The surface this binder covers on lachrymatory-factor synthase, a flowering-plant enzyme, runs along a helix bearing aromatic, small polar and charged side chains, then across neighbouring strands and proline-containing loops. The binder is a helical miniprotein of 81 residues. All structures and binding effects described here are computed, not measured.

Target sequence: MAEETQFKWEGKATAELKSTKPDQVWPFLEDFCSLHKWMPSLDTCYQVEGVKGQPGLIRYCSSTAASPDNPDQTTVNWVKEKLLTIDPINHCFSYEVLDNNMGFNSYVTTFKVIPINGGGCLIQWSFVCDPVQGWRYEDLASYIDSSLQFMAKKMEETLQHAI

Starting binder: MKEEKMEKMRKKLRKRLKKLLKRSSSSSSSALYLIFFAELFEIFQEVFPDDDDFPSFSFSDLFEDLYEEFKELWKEMRKKR

The predicted pose of the binder on its target:
């Protein structure tokens, strides 16, 4: 009997920060347990285990949504994510999803901050995972791209206000 | 003019929200807020294609306010039959 090859979902989003240097952006991303400052889709983000800045650090991220069965009640969409690699010299890190209630399986993200000639930078968000039941690939890809674009704009605004 | 763009955005988001609520019969309905975030951002880009349409310092605040508004609308629309 022939084994059927399982598809993986893979994608990459990029956002450009035209006037912002990599060293200005990296600290925001490096602070693994502060993601909710940059992503309004998250209500909370905090450390569960491990040491800040080191592989093995685990964060808990969540958002509150209206219950499907009772709109006066809320449900919590949550995920636990483990930092796998972090390279502050090359501005790159990766993490995996350990557990969640949203259907993500075998999910790994890699972030990179890449310098641009002329003084700006790019943020790259790459992912690989099993297909998410009940989703289209485009649903996940669009969420990641939109999230990254928002994060880049908010980081630029934050740096401008920090004169 | 800014008020017109906001009303246009609200109309577009109500339409997309209705589609998302019809999908809520799937077992992944708890993740619909993630899809909703992307829908809001896409419509935001359609209505405000350039930063010239609003002050750059207010983009994130405006987006966050709209996102909270539509989370509340989601609750209201689910209360209806």
């Amino acid at each position: 009997m022939a084994e059927e090859t399982q598809f993986k979902w893979e994608g990459k989003a990029t956002a450009e920060l035209k006037s912002t240097k990599p060293d200005q952006v990296w600290p925001f991303l490096e602070d693994f347990c502060s993601l909710h400052k940059w992503m309004p889709s998250l209500d909370t983000c905090y450390q569960v285990e491990g040491v800040k800045g080191q592989p093995g650090l685990i964060r808990y991220c969540s958002s509150t949504a209206a219950s499907p069965d009772n709109p006066d009640q809320t449900t919590v969409n949550w995920v636990k994510e483990k930092l796998l690699t972090i390279d502050p010299i090359n501005h790159c890190f990766s993490y995996e999803v350990l557990d969640n209630n949203m259907g993500f399986n075998s999910y790994v993200t890699t972030f990179k901050v890449i310098p641009i000639n002329g003084g700006g930078c790019l943020i790259q968000w790459s992912f690989v995972c099993d297909p998410v039941q009940g989703w289209r690939y485009e649903d996940l890809a669009s969420y990641i791209d939109s999230s990254l674009q928002f994060m880049a704009k908010k980081m630029e605004e934050t740096l401008q206000h920090a004169i | 003019m800014k008020e017109e763009k906001m009303e246009k955005m609200r109309k577009k988001l109500r339409k997309r929200l209705k589609k998302l609520l019809k999908r809520s019969s799937s077992s992944s309905s708890s993740a619909l807020y993630l899809i909703f975030f992307a829908e809001l951002f896409e419509i935001f880009q359609e209505v405000f294609p350039d930063d010239d349409d609003f002050p750059s310092f207010s983009f994130s605040d405006l987006f966050e306010d709209l996102y909270e508004e539509f989370k509340e609308l989601w609750k209201e629309m689910r209360k209806k039959r």

Each variant makes replacements in the template, the best binder so far, which changes only when a variant beats it.

Are p.Ser29Thr and p.Lys79Arg tolerated together without loss of affinity? No, predicted affinity falls sharply. Binder Ser29 rests against target Pro68, whereas threonine only grazes Pro68 and Thr75. Arg79 loses lysine's faint contact with target Pro71 and Asp72. Threonine's extra methyl may fit poorly, but neither replacement is tested alone.

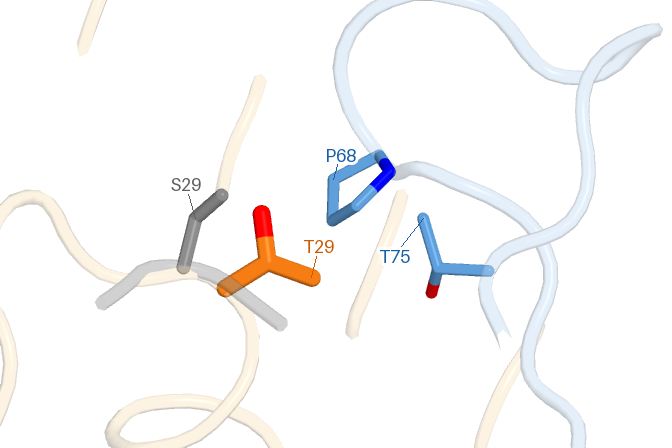
Position 29 in p.Ser29Thr beside target Pro68 and Thr75, with the old side chain gray, the new one orange and target residues blue. Here and below, any dashes link polar atoms that lie close in one sampled model; the text follows the consensus of the predictions, so the two can differ.

Does p.Phe41Leu compromise binding relative to the template? Yes, severely, in the prediction. From the binder's second helix, Phe41 lies against target Ser146, Gln149 and Phe150. Leucine misses Gln149, and binder Phe37 loses target Tyr143 and Ser146. Disturbed packing around the replacement may matter more than the missing ring itself.

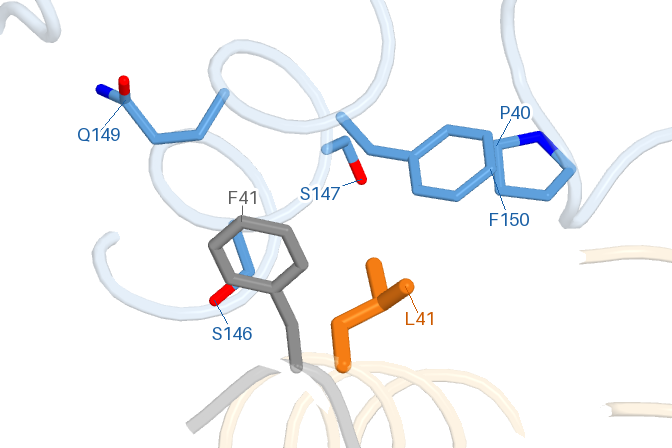
The p.Phe41Leu site with target Ser146, Gln149 and Phe150.

True or false: p.Lys75Leu would boost the binder's affinity. False; computed affinity stays about level. Lysine, in the third helix, merely brushes target Ala66 and Pro71, and leucine is similarly distant from Ala66, Ser67 and Pro68. Neither appears to grip this loop.

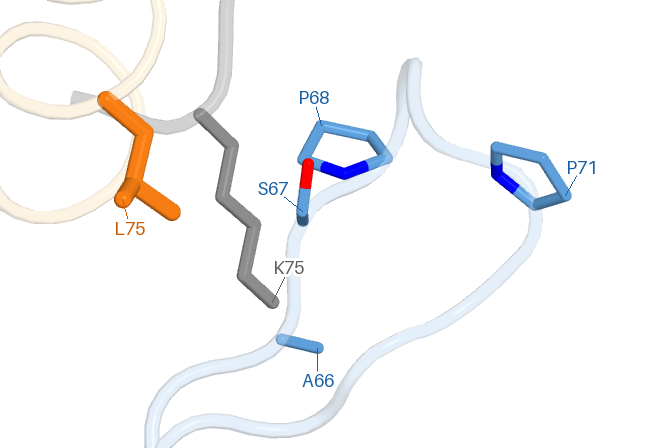
The p.Lys75Leu site with target Ala66, Ser67, Pro68 and Pro71.

Hypothetically, would p.Ile35Leu make this binder worse or better? Worse, as modelled. Both side chains touch target Asp139, but nearby contacts rearrange: binder Phe37 loses target Tyr143 and Ser146, while binder Phe41 trades Gln149 for Pro40 and Ser147. The different branching may shift how the second helix sits.

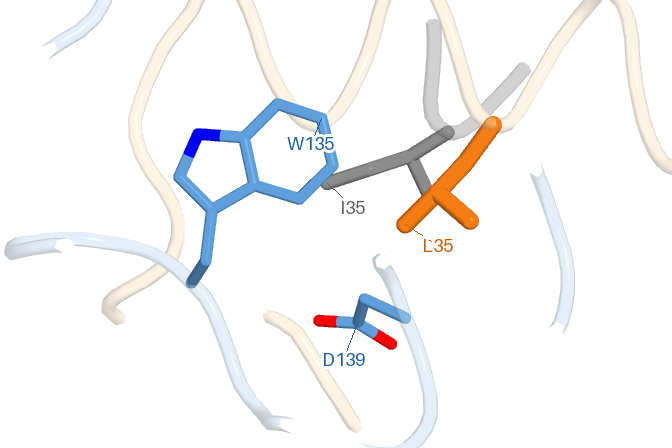
The p.Ile35Leu site with target Trp135 and Asp139.

In what direction, if any, would p.Ser27Tyr with p.Lys71Leu move binding? Upward, by prediction, and this variant becomes the template. Neither original residue has a lasting target contact. Tyr27, in a binder loop, reaches target Arg136 and hydrogen-bonds to Asp139, while Leu71 gives target Ala66 and Pro68 a nonpolar partner. Either or both could explain the gain.

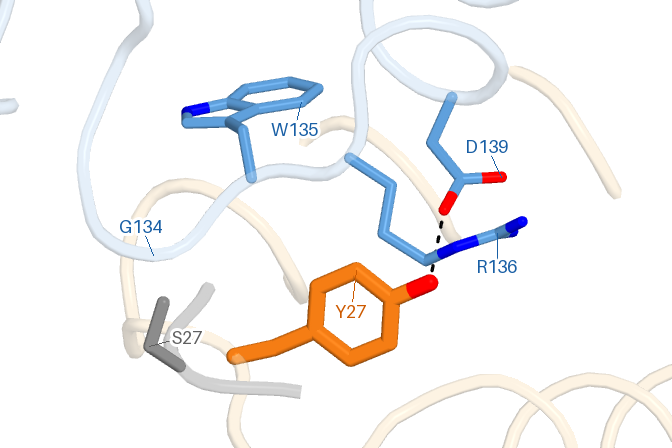
The p.Ser27Tyr site near target Arg136 and Asp139, with the old binder laid onto the new pose.

Is p.Ala31Phe tolerated without loss of affinity? Yes, predicted affinity even improves, making this the new template. Alanine touches target Trp135; phenylalanine reaches Asp139 too, probably covering more surface beside the tryptophan. Binder Ser29 gains a hydrogen bond to target Thr75. The improvement comes even though binder Tyr27 loses its contacts with Arg136 and Asp139.

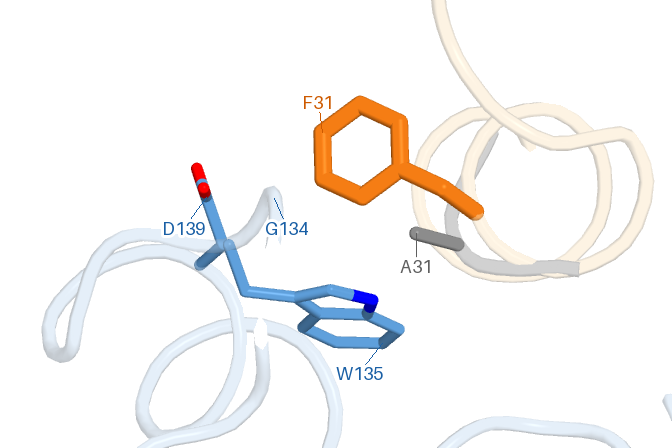
The p.Ala31Phe site with target Gly134, Trp135 and Asp139.

Does p.Arg78Lys compromise binding relative to the template? No, modelled binding roughly matches it. Both residues form a salt bridge with target Asp69, so either positive side chain seems adequate. The template keeps arginine.

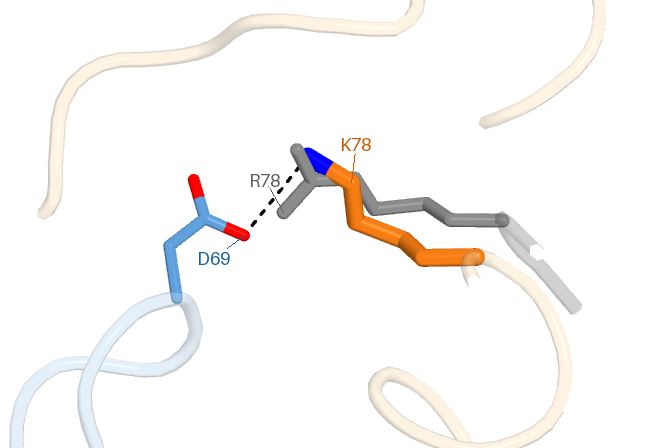
The p.Arg78Lys site with target Asp69.

True or false: p.Leu34Asn with p.Phe41Val would raise affinity. False; it is expected to stay about level. Asn34 retains leucine's contacts with target Trp135 and Tyr143. Val41 keeps Ser146 and Phe150 but misses Gln149, just as leucine does there, so that missing contact is not always costly. New hydrogen bonds from binder Tyr33 and Ala38 to target Ser41 and Ser146, respectively, may compensate.

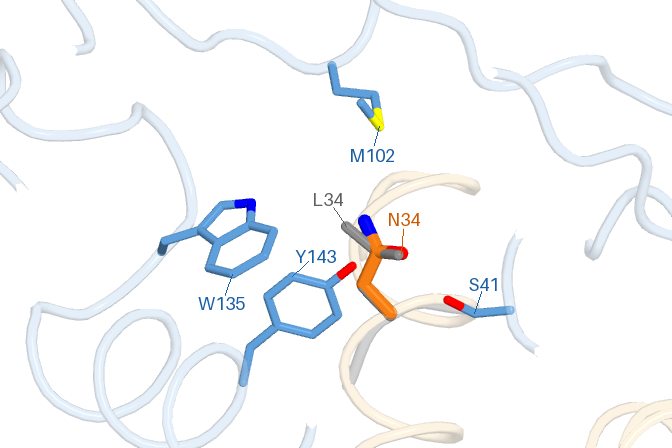
The p.Leu34Asn site with target Ser41, Met102, Trp135 and Tyr143.

Would p.Asp50Arg with p.Ser56Glu make the binder worse or better? Neither, according to the calculation. Binder position 50 stays clear of the target with either charge. Ser56 touches target Phe150 and Lys154 and hydrogen-bonds to Glu157, all of which glutamate gives up. The contacts do not explain why this costs so little.

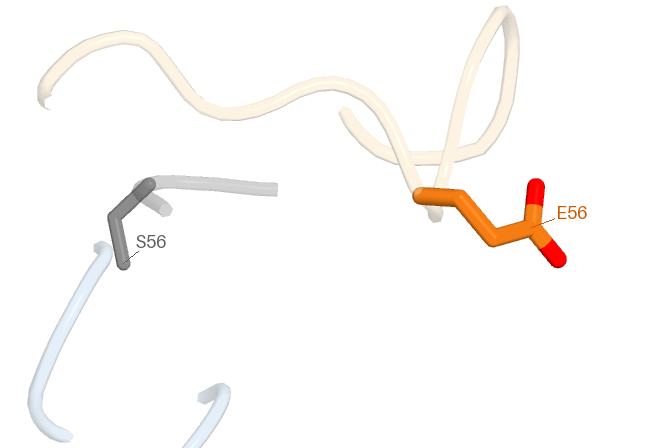
The p.Ser56Glu site, with the old binder laid onto the new pose and no target residue close enough to draw.

Which way, if any, would p.Phe63Leu with p.Tyr67Phe move binding? Steeply downward, in the model. Leu63 still meets target Pro40, as phenylalanine does. Phe67 keeps target Ala65 but loses Ala66, lacking the hydroxyl with which tyrosine can bond to that backbone. The lost bond and the smaller side chain at 63 are both plausible causes.

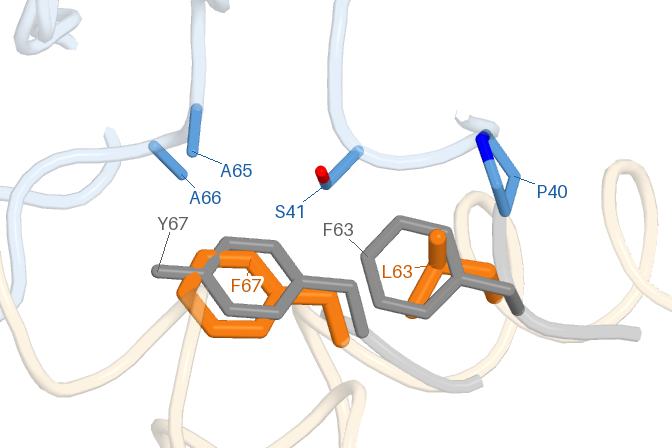
The p.Tyr67Phe and p.Phe63Leu sites with target Pro40, Ser41, Ala65 and Ala66.

Are p.Ser30Arg, p.Phe41Gln and p.Ser56Phe tolerated together? No, much of the predicted affinity is lost. Binder Ser30 touches target Met102; arginine adds hydrogen bonds to Val76, Asn77 and Asn101. Gln41 loses target Gln149 but bonds to Ser146 and Ser147, while Phe56 spreads onto Lys153 and loses serine's bonding to Glu157. Binder Arg23 also loses its salt bridge with target Asp139. The new polar contacts may not repay the cost of shedding water, though no single replacement can be blamed.

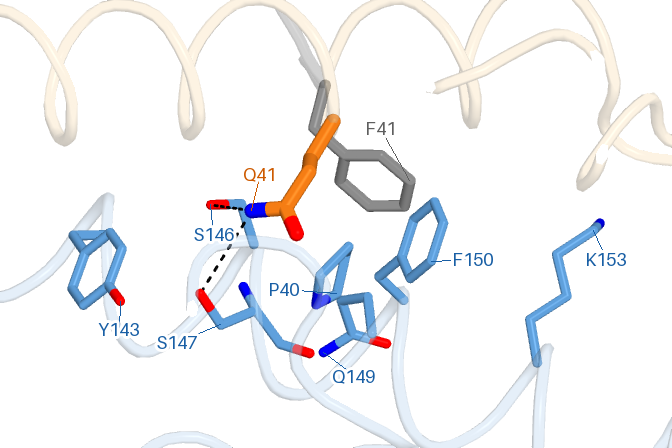
The p.Phe41Gln site with target Ser146, Ser147, Gln149 and Phe150.

Do p.Tyr33His, p.Phe54Leu and p.Ser56His compromise binding? Yes, the computed loss is large. Binder Tyr33 spans target Ser41, Ser63 and Ala65, while the shorter histidine reaches only Ala65. Leu54 loses a faint contact with target Lys153, and His56 leaves Phe150, Lys154 and Glu157. Since the Glu56 variant sheds those same contacts harmlessly, position 33 is a reasonable but unproven suspect.

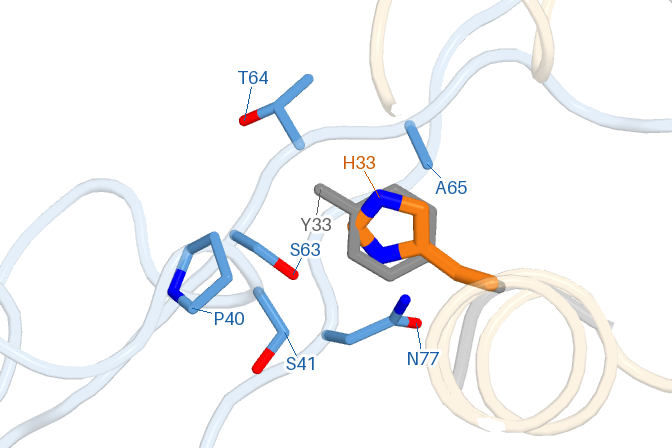
The p.Tyr33His site with target Ser41, Ser63 and Ala65.

True or false: p.Ser30Arg alone would strengthen binding. False; predicted affinity goes down. Arginine extends beyond serine's partner, target Met102, to Asn77 and Asn101, but binder Phe31 and Ile35 both lose target Asp139. Its bulk may push the second helix out of position.

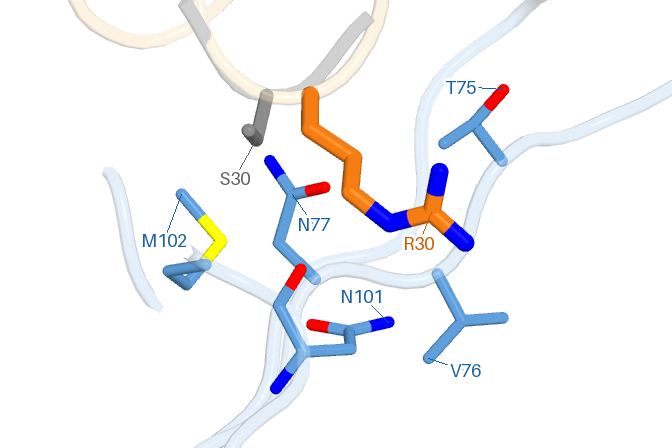
The p.Ser30Arg site with target Asn77, Asn101 and Met102.

Hypothetically, would p.Asp53Glu, p.Trp74Tyr and p.Lys75Arg make the binder worse or better? Better, as computed, and all three enter the template. None of the old residues holds the target steadily, nor does Glu53. Tyr74, however, settles against target Pro68, while Arg75 touches Pro68 and Pro71 and hydrogen-bonds to the backbone of Ser67 and Pro68. This firmer hold on the loop probably explains the shared gain, which comes despite binder Tyr67 losing its bond to target Ala66.

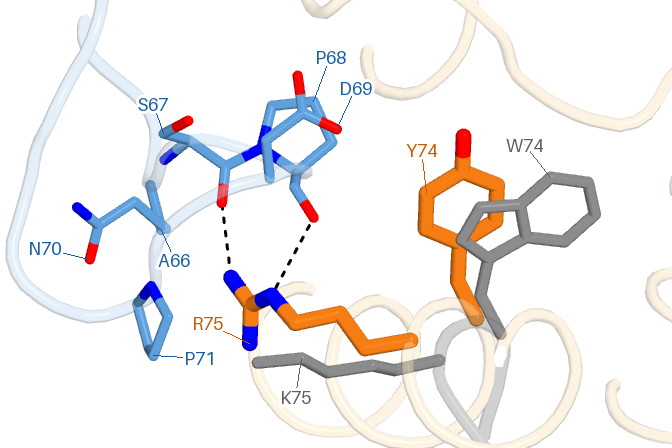
The p.Lys75Arg and p.Trp74Tyr sites with target Ser67, Pro68 and Pro71.

In what direction, if any, would p.Ser30Arg move binding in this template? Downward, the model predicts. Serine already touches target Asn77 and Met102. Arginine adds Asn101, but binder Phe37 loses target Phe150, and binder Asp51 loses its salt bridge with target Lys153. Again, a local gain seems to unsettle contacts elsewhere.

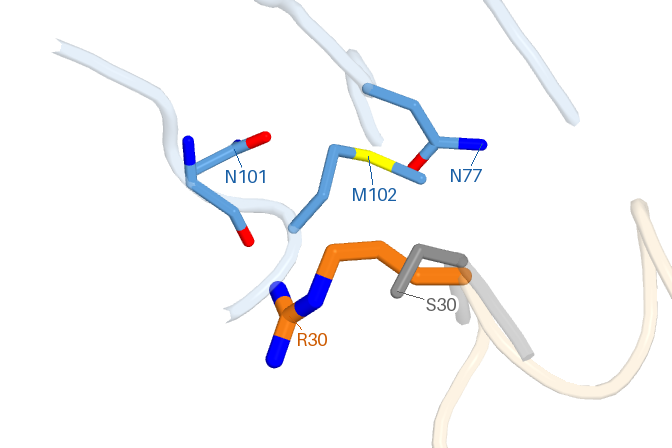
The p.Ser30Arg site in the updated template, with target Asn77, Asn101 and Met102.

The best design overall carries p.Ser27Tyr, p.Ala31Phe, p.Asp53Glu, p.Lys71Leu, p.Trp74Tyr and p.Lys75Arg. It is predicted to bind far better than the start, with a confidently modelled interface.

Final binder: MKEEKMEKMRKKLRKRLKKLLKRSSSYSSSFLYLIFFAELFEIFQEVFPDDDEFPSFSFSDLFEDLYEEFLELYREMRKKR

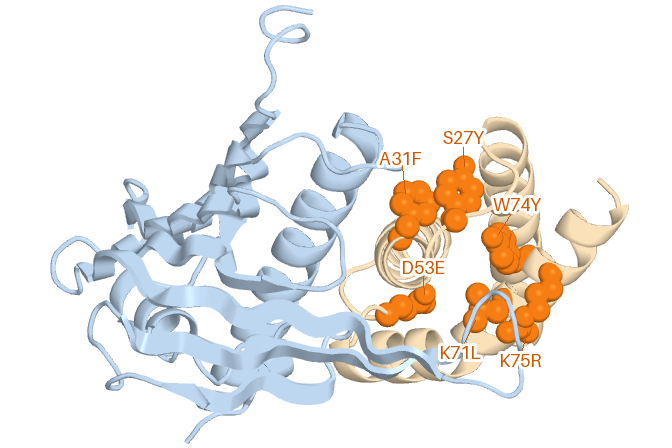
The whole final complex, with the target pale blue, the binder pale orange and side chains that differ from the start as orange spheres.

What does this target want from a binder? The predictions favor a largely nonpolar second helix: Phe31 beside target Trp135, Ile35 against Asp139, and Phe37 and Phe41 along the helix bearing Phe150, although one variant tolerates Val41 with Asn34. Binder Tyr33, Phe63 and Tyr67 are best kept where they cover target Pro40, Ser41 and Ala65. The target loop around Pro68 appears to suit binder Leu71, Tyr74 and Arg75, with a positive residue at 78 facing Asp69.

The predictions also favor keeping serine at binder positions 29 and 30. They argue against arginine at 30, leucine at 35 or 41, and the tested combinations that shrink the aromatics at 33, 63 and 67. Added contacts seem most useful when the existing core stays in place.